# Following mutations in a minibinder for a universal stress protein

The target is a universal stress protein from a Bacillota bacterium: MGMKLKALLYSDGSERSFSAALYAAGLMRTFPGMELTLISFIDVPRGPLGLTRDEEEASAKVLSEVTREIVQETKKIFDERHMRIGAVVGRPEASTVAATITKFARDGNYNLIIMGTKGPTDLRALVAGSLAHAVLHAAHCPVLLVKKLPAEILESLGEQP

The starting binder has 71 residues: DELKEIAKIILKHLKSIKKVKIVEDYELDFDINALLIDAAKNENGEEVLEFYVFVKKDGKSKAYKAEIKIK

The predicted pose of the binder on its target:
Amino acid sequence: MGMKLKALLYSDGSERSFSAALYAAGLMRTFPGMELTLISFIDVPRGPLGLTRDEEEASAKVLSEVTREIVQETKKIFDERHMRIGAVVGRPEASTVAATITKFARDGNYNLIIMGTKGPTDLRALVAGSLAHAVLHAAHCPVLLVKKLPAEILESLGEQP
Amino acid sequence: DELKEIAKIILKHLKSIKKVKIVEDYELDFDINALLIDAAKNENGEEVLEFYVFVKKDGKSKAYKAEIKIK
Repeated sequence: MGMKLKALLYSDGSERSFSAALYAAGLMRTFPGMELTLISFIDVPRGPLGLTRDEEEASAKVLSEVTREIVQETKKIFDERHMRIGAVVGRPEASTVAATITKFARDGNYNLIIMGTKGPTDLRALVAGSLAHAVLHAAHCPVLLVKKLPAEILESLGEQP
Repeated sequence: DELKEIAKIILKHLKSIKKVKIVEDYELDFDINALLIDAAKNENGEEVLEFYVFVKKDGKSKAYKAEIKIK
């Protein structure tokens, strides 16, 4: 009995994102009925200085390759554990990365968002304008934030009791 | 409600590793639901896993903390 998890894992390739992915794999091992989709987005910033069309196109190509690599590297965590997941590489369809994440979660009826954070453990100090802060305020479902975890803790999370 | 169910699922996973201790509850000065996993060292210098649940309550968040010894 109990709720079936349909989780959306966001990865930006950071160590905290890989910690989040490893924790999510531990959840899937404990709850085999859990569904997980891994997502990463190309984020081409529009800075105040602006870029030429050629510079924007070159940046988009590089970011697309990097994003695909992030998804592939993160997906290996699940492949090595023989866990089937969804994986999506895309461009933001909304004005911000946070809006894209939360829209994807809402449209797909996900009931959990999982992502890494640098933010302090006490959320009072969470900096406005951070991606985690924006996702927390916009999400329709619970958000699990995961900080960078030491390797020995991550290995223990993968073990069965 | 969804938050509580998800928190129970995460806590069940963490209990499968080791004994869990609920440490504190306190209020935060903003209205946010969140779940957080972090690592810290306890008073004996041992690395522990920390699980936080932040629950919206009347324009503030109430926080609960669980500590899990890995070894």

The site centres on a target strand, Val143 to Val146. The binder's third strand pairs with it, making backbone hydrogen bonds to target Val143, Leu145 and Lys147. The binder's first helix covers a largely nonpolar patch that includes target Met3, Leu5, Phe31 and Pro142, while a binder loop reaches target Leu123 and Leu136.

All structures and binding effects here are computed; none is measured. Each candidate is built on the incumbent, the best design so far, and its mutations are kept only if it ranks higher.

## 1. K12E and A34F

Binder Lys12 rests on target Phe31, while Ala34, in the third strand, grazes target Leu123, Leu136 and Val143. Applied to the incumbent, K12E and A34F are predicted to disfavor binding. Phe34 packs against target Leu136 and Leu145, but Glu12 holds no steady contact. The lost helix contact may outweigh the added packing, though neither mutation is tested alone.

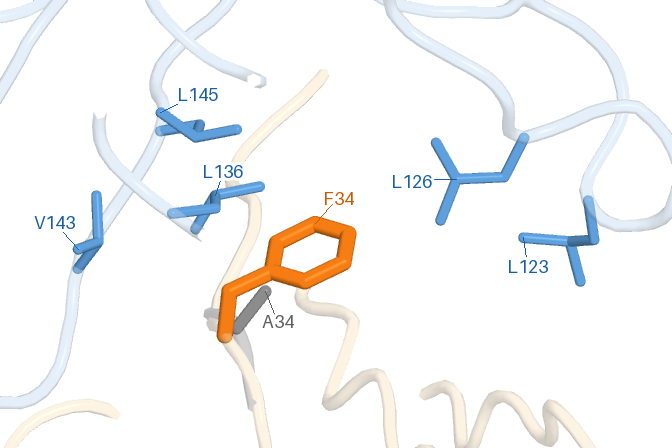
A34F near target Leu123, Leu136 and Leu145, with the old side chain gray, the new one orange and target residues blue. These views use one predicted model apiece and draw its polar contacts as dashes; the text goes by what most predictions agree on, which may be fewer bonds.

## 2. I37L, D38Q and E47L

Binder Ile37 touches target Tyr23, Leu144 and Leu149, Asp38 forms a salt bridge with target Lys147, and Glu47 lies near target Glu152. With I37L, D38Q and E47L, the binder is predicted to rank above the incumbent, so all three stay. Leu37 trades target Leu149 for Val146, Gln38 hydrogen-bonds to target Lys147, and Leu47 meets target Glu152 and Ile153. Replacing charge repulsion with packing plausibly contributes.

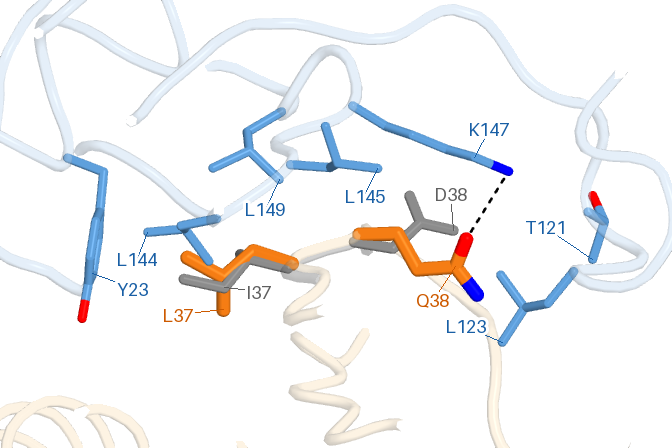
I37L and D38Q near target Tyr23, Thr121, Leu144 and Lys147.

## 3. I10K and K71E

Binder Ile10 sits against target Leu144, and terminal Lys71 brushes target Glu152. Within the binder, I10K and K71E strongly disfavor predicted binding. The binder shifts, with Lys10 making a backbone hydrogen bond to target Thr30 and Glu71 lacking a steady partner. The nonpolar patch probably accommodates a charge poorly.

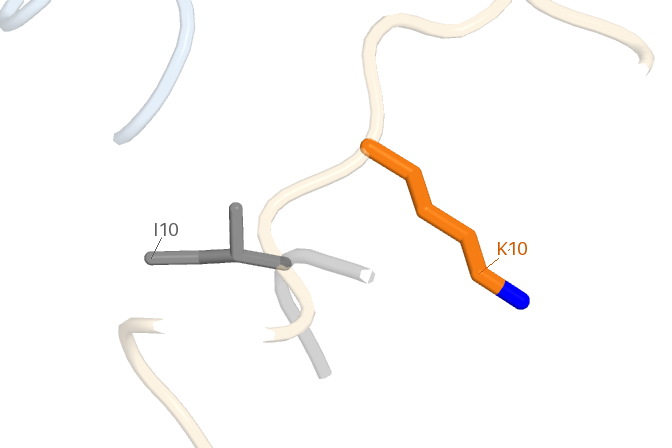
I10K, with the old binder laid onto the new pose.

## 4. E2Y, L28V and A39R

Binder Glu2 touches target Pro142, Ala39 touches target Pro150, and Leu28 has no lasting contact. Carrying E2Y, L28V and A39R, the binder is expected to attach far less firmly. It cannot be placed reliably, so contacts offer no explanation. Arginine may be too large for alanine's space.

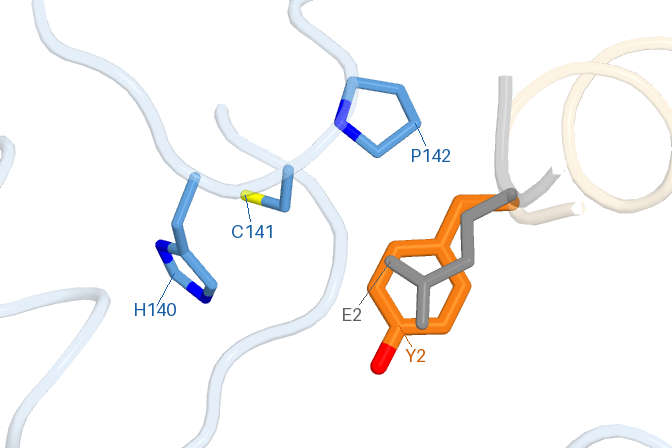
E2Y near target His140, Cys141 and Pro142.

## 5. E2W and L37Y

Binder Glu2 lies on target Pro142, and Leu37 nestles among target Tyr23, Leu144 and Val146. The E2W, L37Y variant is modelled to engage the target far less strongly than the incumbent does. No dependable complex emerges. Tyrosine could crowd the strand pairing, although tryptophan may share the blame.

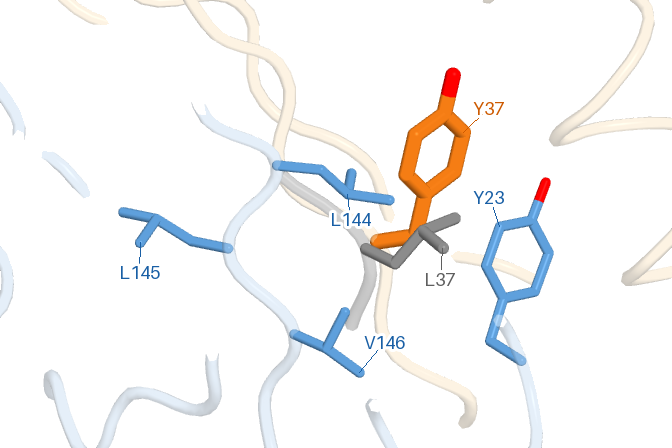
L37Y, laid onto the earlier design's pose, near target Tyr23, Leu144 and Val146.

## 6. L14M and L37H

Binder Leu14 and Leu37 both contact target Tyr23, from helix and strand respectively. Applied to the incumbent, L14M and L37H heavily disfavor computed binding. The binder's position becomes uncertain. Histidine's polar ring is probably a poor substitute for leucine in these nonpolar surroundings.

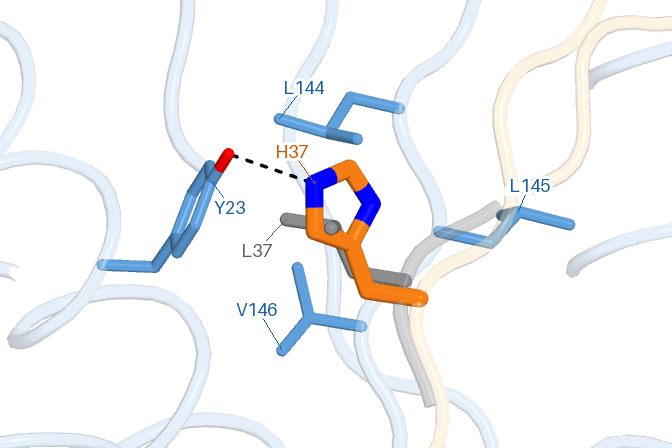
L37H near target Tyr23, Leu144 and Val146.

## 7. F30I, L37K and F51M

Binder Phe30 leans on target Arg124, while Leu37 packs against target Leu144, which binder Phe51 only skims. With F30I, L37K and F51M, the binder's predicted rank falls far below the incumbent's. No trustworthy arrangement is found, perhaps because burying lysine's charge is costly.

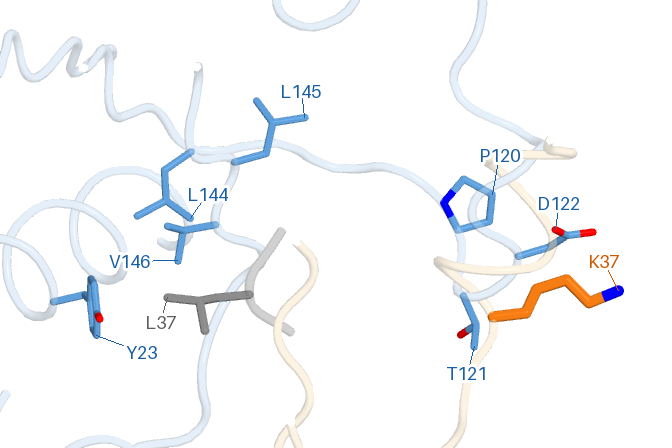
L37K, laid onto the earlier design's pose, near target Tyr23, Asp122 and Leu144.

## 8. E2L, I6V and I32H

Binder Glu2 and Ile6 share target Pro142, and loop residue Ile32 touches target Leu136 and His137. Within the binding region, E2L, I6V and I32H are predicted to favor binding, and they are carried forward. Leu2 adds target Met3, Asn111 and Cys141, Val6 exchanges target Met3 for Leu5, and His32 keeps its neighbors. Leucine's broader coverage is a plausible cause, but it is not isolated.

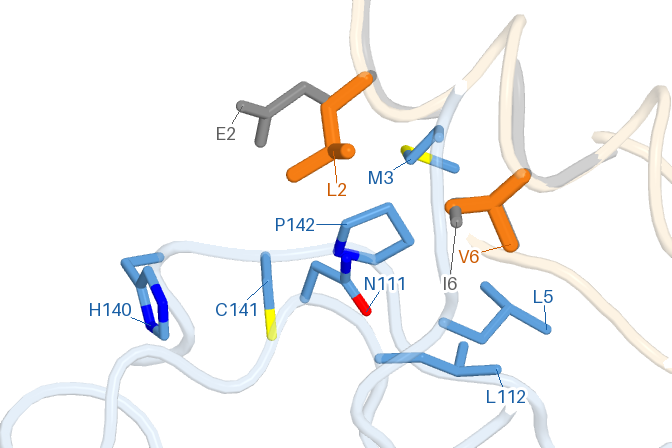
I6V and E2L near target Met3, Leu5, Leu112 and Pro142.

## 9. L2Y and L36M

Binder Leu2 covers the patch around target Cys141, and Leu36 touches target Leu123 and Leu145. Carrying L2Y and L36M, the binder is expected to attach less firmly. Tyr2 loses target Cys141, while Met36 adds target Thr121. Leucine's shape may fit better at either position; the contacts do not settle it.

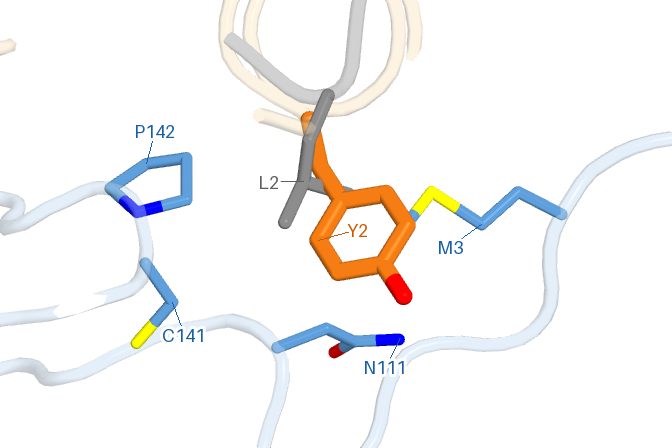
L2Y near target Met3, Asn111, Cys141 and Pro142.

## 10. L14N, I17F and L47K

Binder Leu14 now grazes target Tyr23, Ile17 touches target Gln160, and Leu47 covers target Pro150, Glu152 and Ile153. The L14N, I17F, L47K variant is predicted to engage far more weakly than the incumbent. Asn14 hydrogen-bonds to target Tyr23 and Lys47 forms a salt bridge with target Glu152, but binder positions 17, 32 and 47 lose their packing. The new polar bonds, which compete with water, apparently cannot compensate.

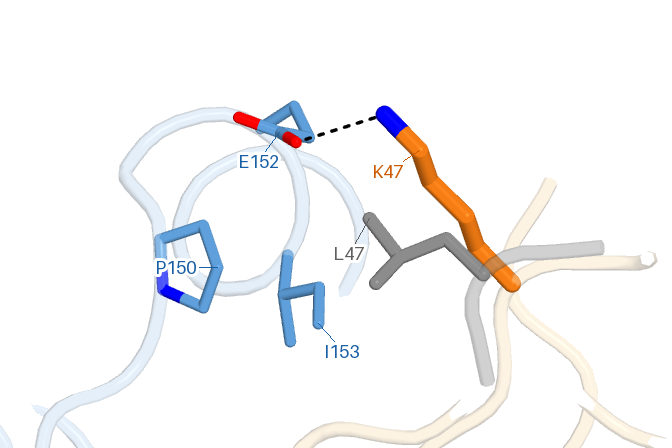
L47K near target Pro150, Glu152 and Ile153.

## 11. L36A, Q38L and I70L

Binder Leu36 contacts target Leu123 and Leu145, Gln38 hydrogen-bonds to target Lys147, and Ile70 meets target Ile153 and Ser156. Applied to the incumbent, L36A, Q38L and I70L disfavor modelled binding. Ala36 scarcely reaches the target, Leu38 loses the hydrogen bond, and Leu70 retains only target Ile153. A looser grip along the strand is a likely reason.

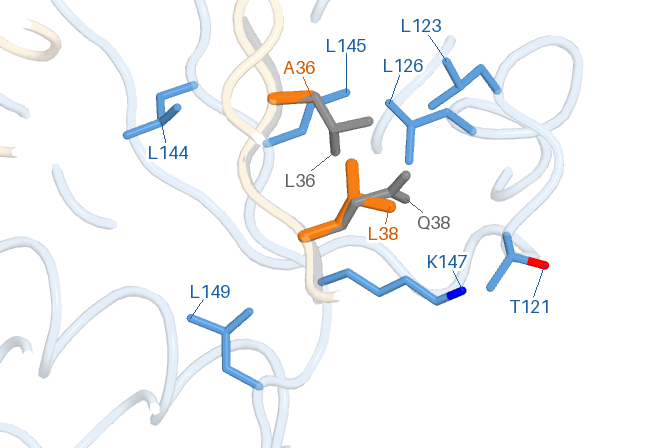
L36A and Q38L near target Leu123, Leu145 and Lys147.

## 12. H13Q and A39K

Binder His13 lies against target Tyr23, Gly26 and Leu27 and hydrogen-bonds to Thr30 on the same helix; binder Ala39 meets target Pro150. With H13Q and A39K, the binder is computed to rank far below the incumbent. It repositions, leaving Gln13 on target Phe31 and Lys39 just brushing target Leu149. Either lost fit could be responsible.

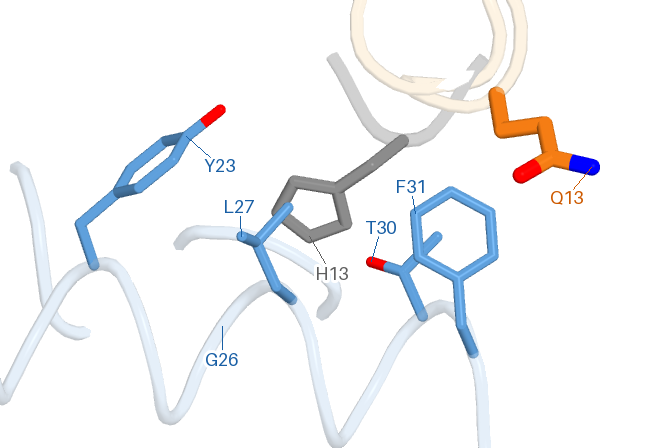
H13Q near target Tyr23, Leu27, Thr30 and Phe31.

## 13. F30W, L36P and I70T

Binder Phe30 and Leu36 share target Leu123, while Ile70 touches target Ile153 and Ser156. At the interface, F30W, L36P and I70T strongly disfavor predicted binding. Trp30 loses target Leu126, Thr70 keeps its partners, and Pro36 hardly reaches target Leu145. Proline restricts the backbone and lacks an amide hydrogen, so it may distort the strand.

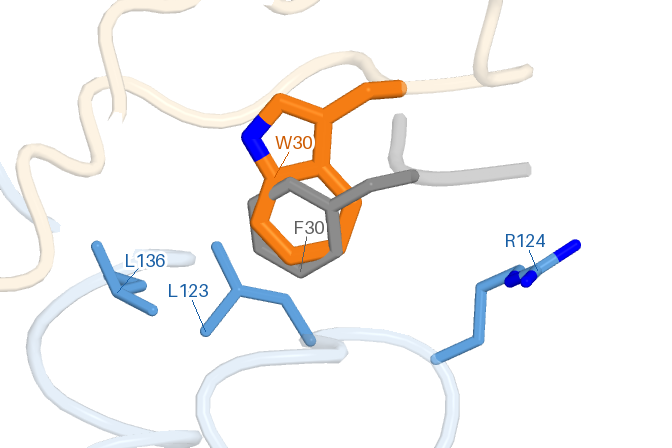
F30W near target Leu123, Arg124 and Leu136, with the old binder laid onto the new pose.

## 14. L35F, L36E and K71M

Binder Leu35 and Leu36 rest on target Leu144 and Leu145 respectively, and Lys71 skims target Glu152. Carrying L35F, L36E and K71M, the binder is expected to hold much less firmly. Phe35 adds target Leu112 and Pro142, Glu36 trades target Leu145 for contacts including a salt bridge to Lys147, and Met71 has no steady partner. Binder Val6 loses target Pro142, suggesting that the new ring crowds the helix.

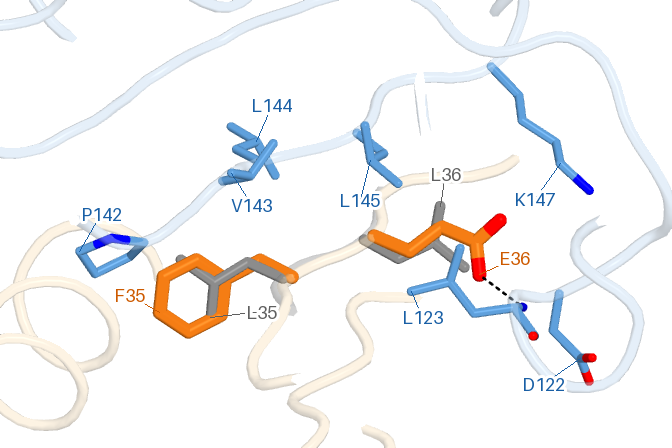
L35F and L36E near target Asp122, Pro142, Leu144 and Lys147.

## 15. E5T, K18L and Q38V

Binder Glu5 touches target Met3, Lys18 grazes target Ser156, and Gln38 hydrogen-bonds to target Lys147. The E5T, K18L, Q38V variant is modelled to engage far less strongly than the incumbent. Thr5 and Val38 keep their packing, but the hydrogen bond disappears and Leu18 makes no lasting contact. That bond and threonine's low helix propensity may matter, though the contacts hardly explain so large a drop.

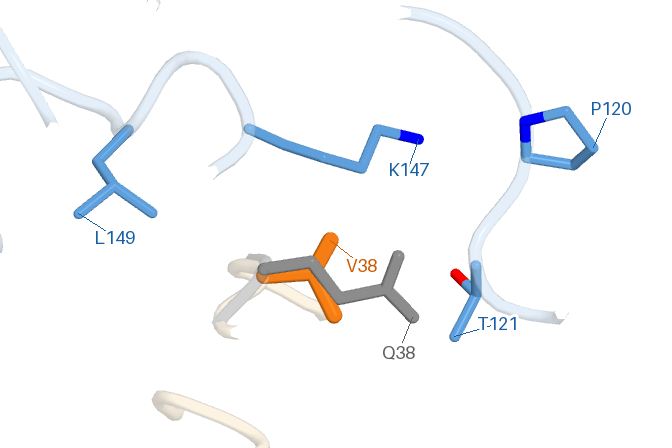
Q38V near target Thr121, Lys147 and Leu149.

## 16. L37W and A39F

Binder Leu37 fits among target Tyr23, Leu144 and Val146, with Ala39 against target Pro150. Applied to the incumbent, L37W and A39F sharply disfavor predicted binding. No convincing bound structure results, possibly because the large rings hold the strands apart.

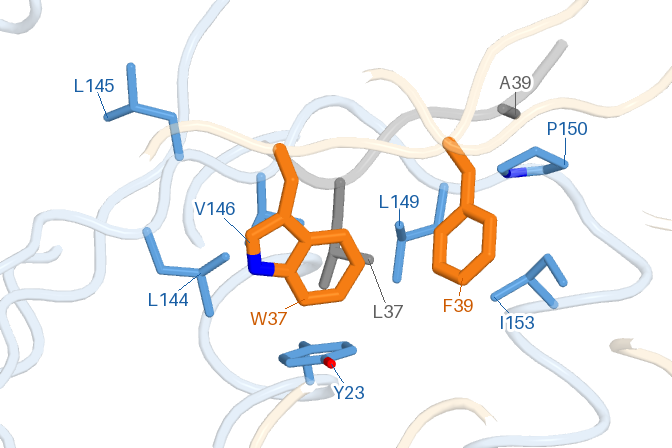
L37W and A39F near target Tyr23, Leu144, Val146 and Pro150.

## 17. I17T and A39S

Binder Ile17 contacts target Gln160, and Ala39 contacts target Pro150. With I17T and A39S, the binder is predicted to rank far below the incumbent. Its placement shifts, both contacts vanish, and binder Leu37 leaves target Leu144. Even small polar side chains may be unwelcome at one or both positions.

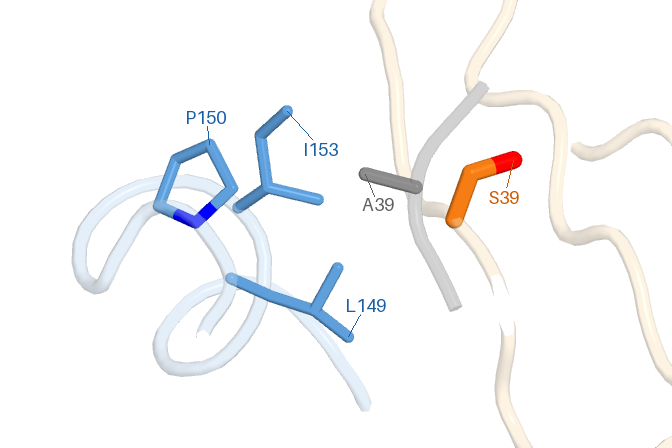
A39S near target Leu149, Pro150 and Ile153.

## 18. L28T and I70L

Binder Leu28, in the second strand, has no steady contact, while Ile70 touches target Ile153 and Ser156. At the margins of the binding region, L28T and I70L are predicted to favor binding, and both are kept. Thr28 brushes target Arg124, and Leu70 retains only target Ile153, which does not explain the gain. I70L also appears in candidate 11, suggesting that the strand mutations cause the decline there.

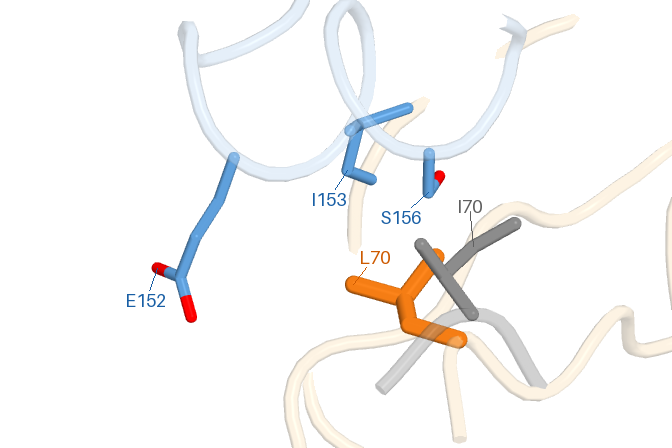
I70L near target Glu152, Ile153 and Ser156.

## What this target wants

The best design is candidate 18, predicted to bind far better than the start. It carries E2L, I6V, L28T, I32H, I37L, D38Q, E47L and I70L: DLLKEVAKIILKHLKSIKKVKIVEDYETDFDHNALLLQAAKNENGELVLEFYVFVKKDGKSKAYKAEIKLK

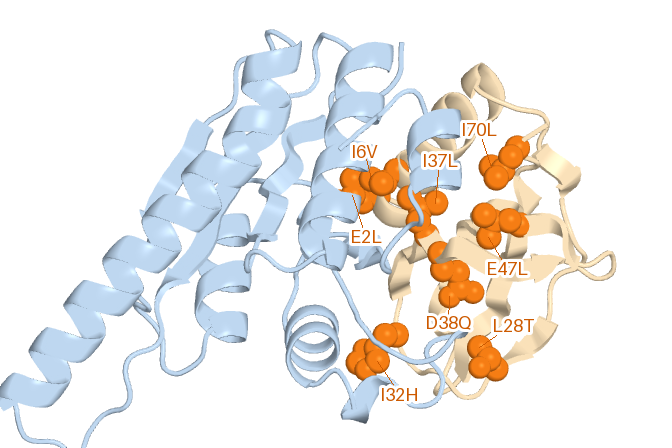
The final complex, with the target pale blue, the binder pale orange and side chains that differ from the start as orange spheres.

The predictions favor a binder strand whose Leu35 and Leu37 pair with the target's backbone and cover target Leu144. Alongside them, they favor leucine at binder position 36, a hydrogen-bonding glutamine at 38 (finally reaching the backbone of target Thr121) and a small, nonpolar alanine at 39. In the helix, they favor aliphatic side chains at 2, 6, 9, 10 and 17, with His13 bonded to target Thr30. Binder Phe30 and His32 cover target Leu136, and leucines at 47, 49 and 70 gather around target Ile153.

The predictions argue against aromatic or charged replacements for binder Leu37, larger or polar ones for Ala39, proline within the paired strand, and charge at positions 10 or 47. Because every candidate combines mutations, each preference remains an inference, best supported at positions 36, 37 and 39.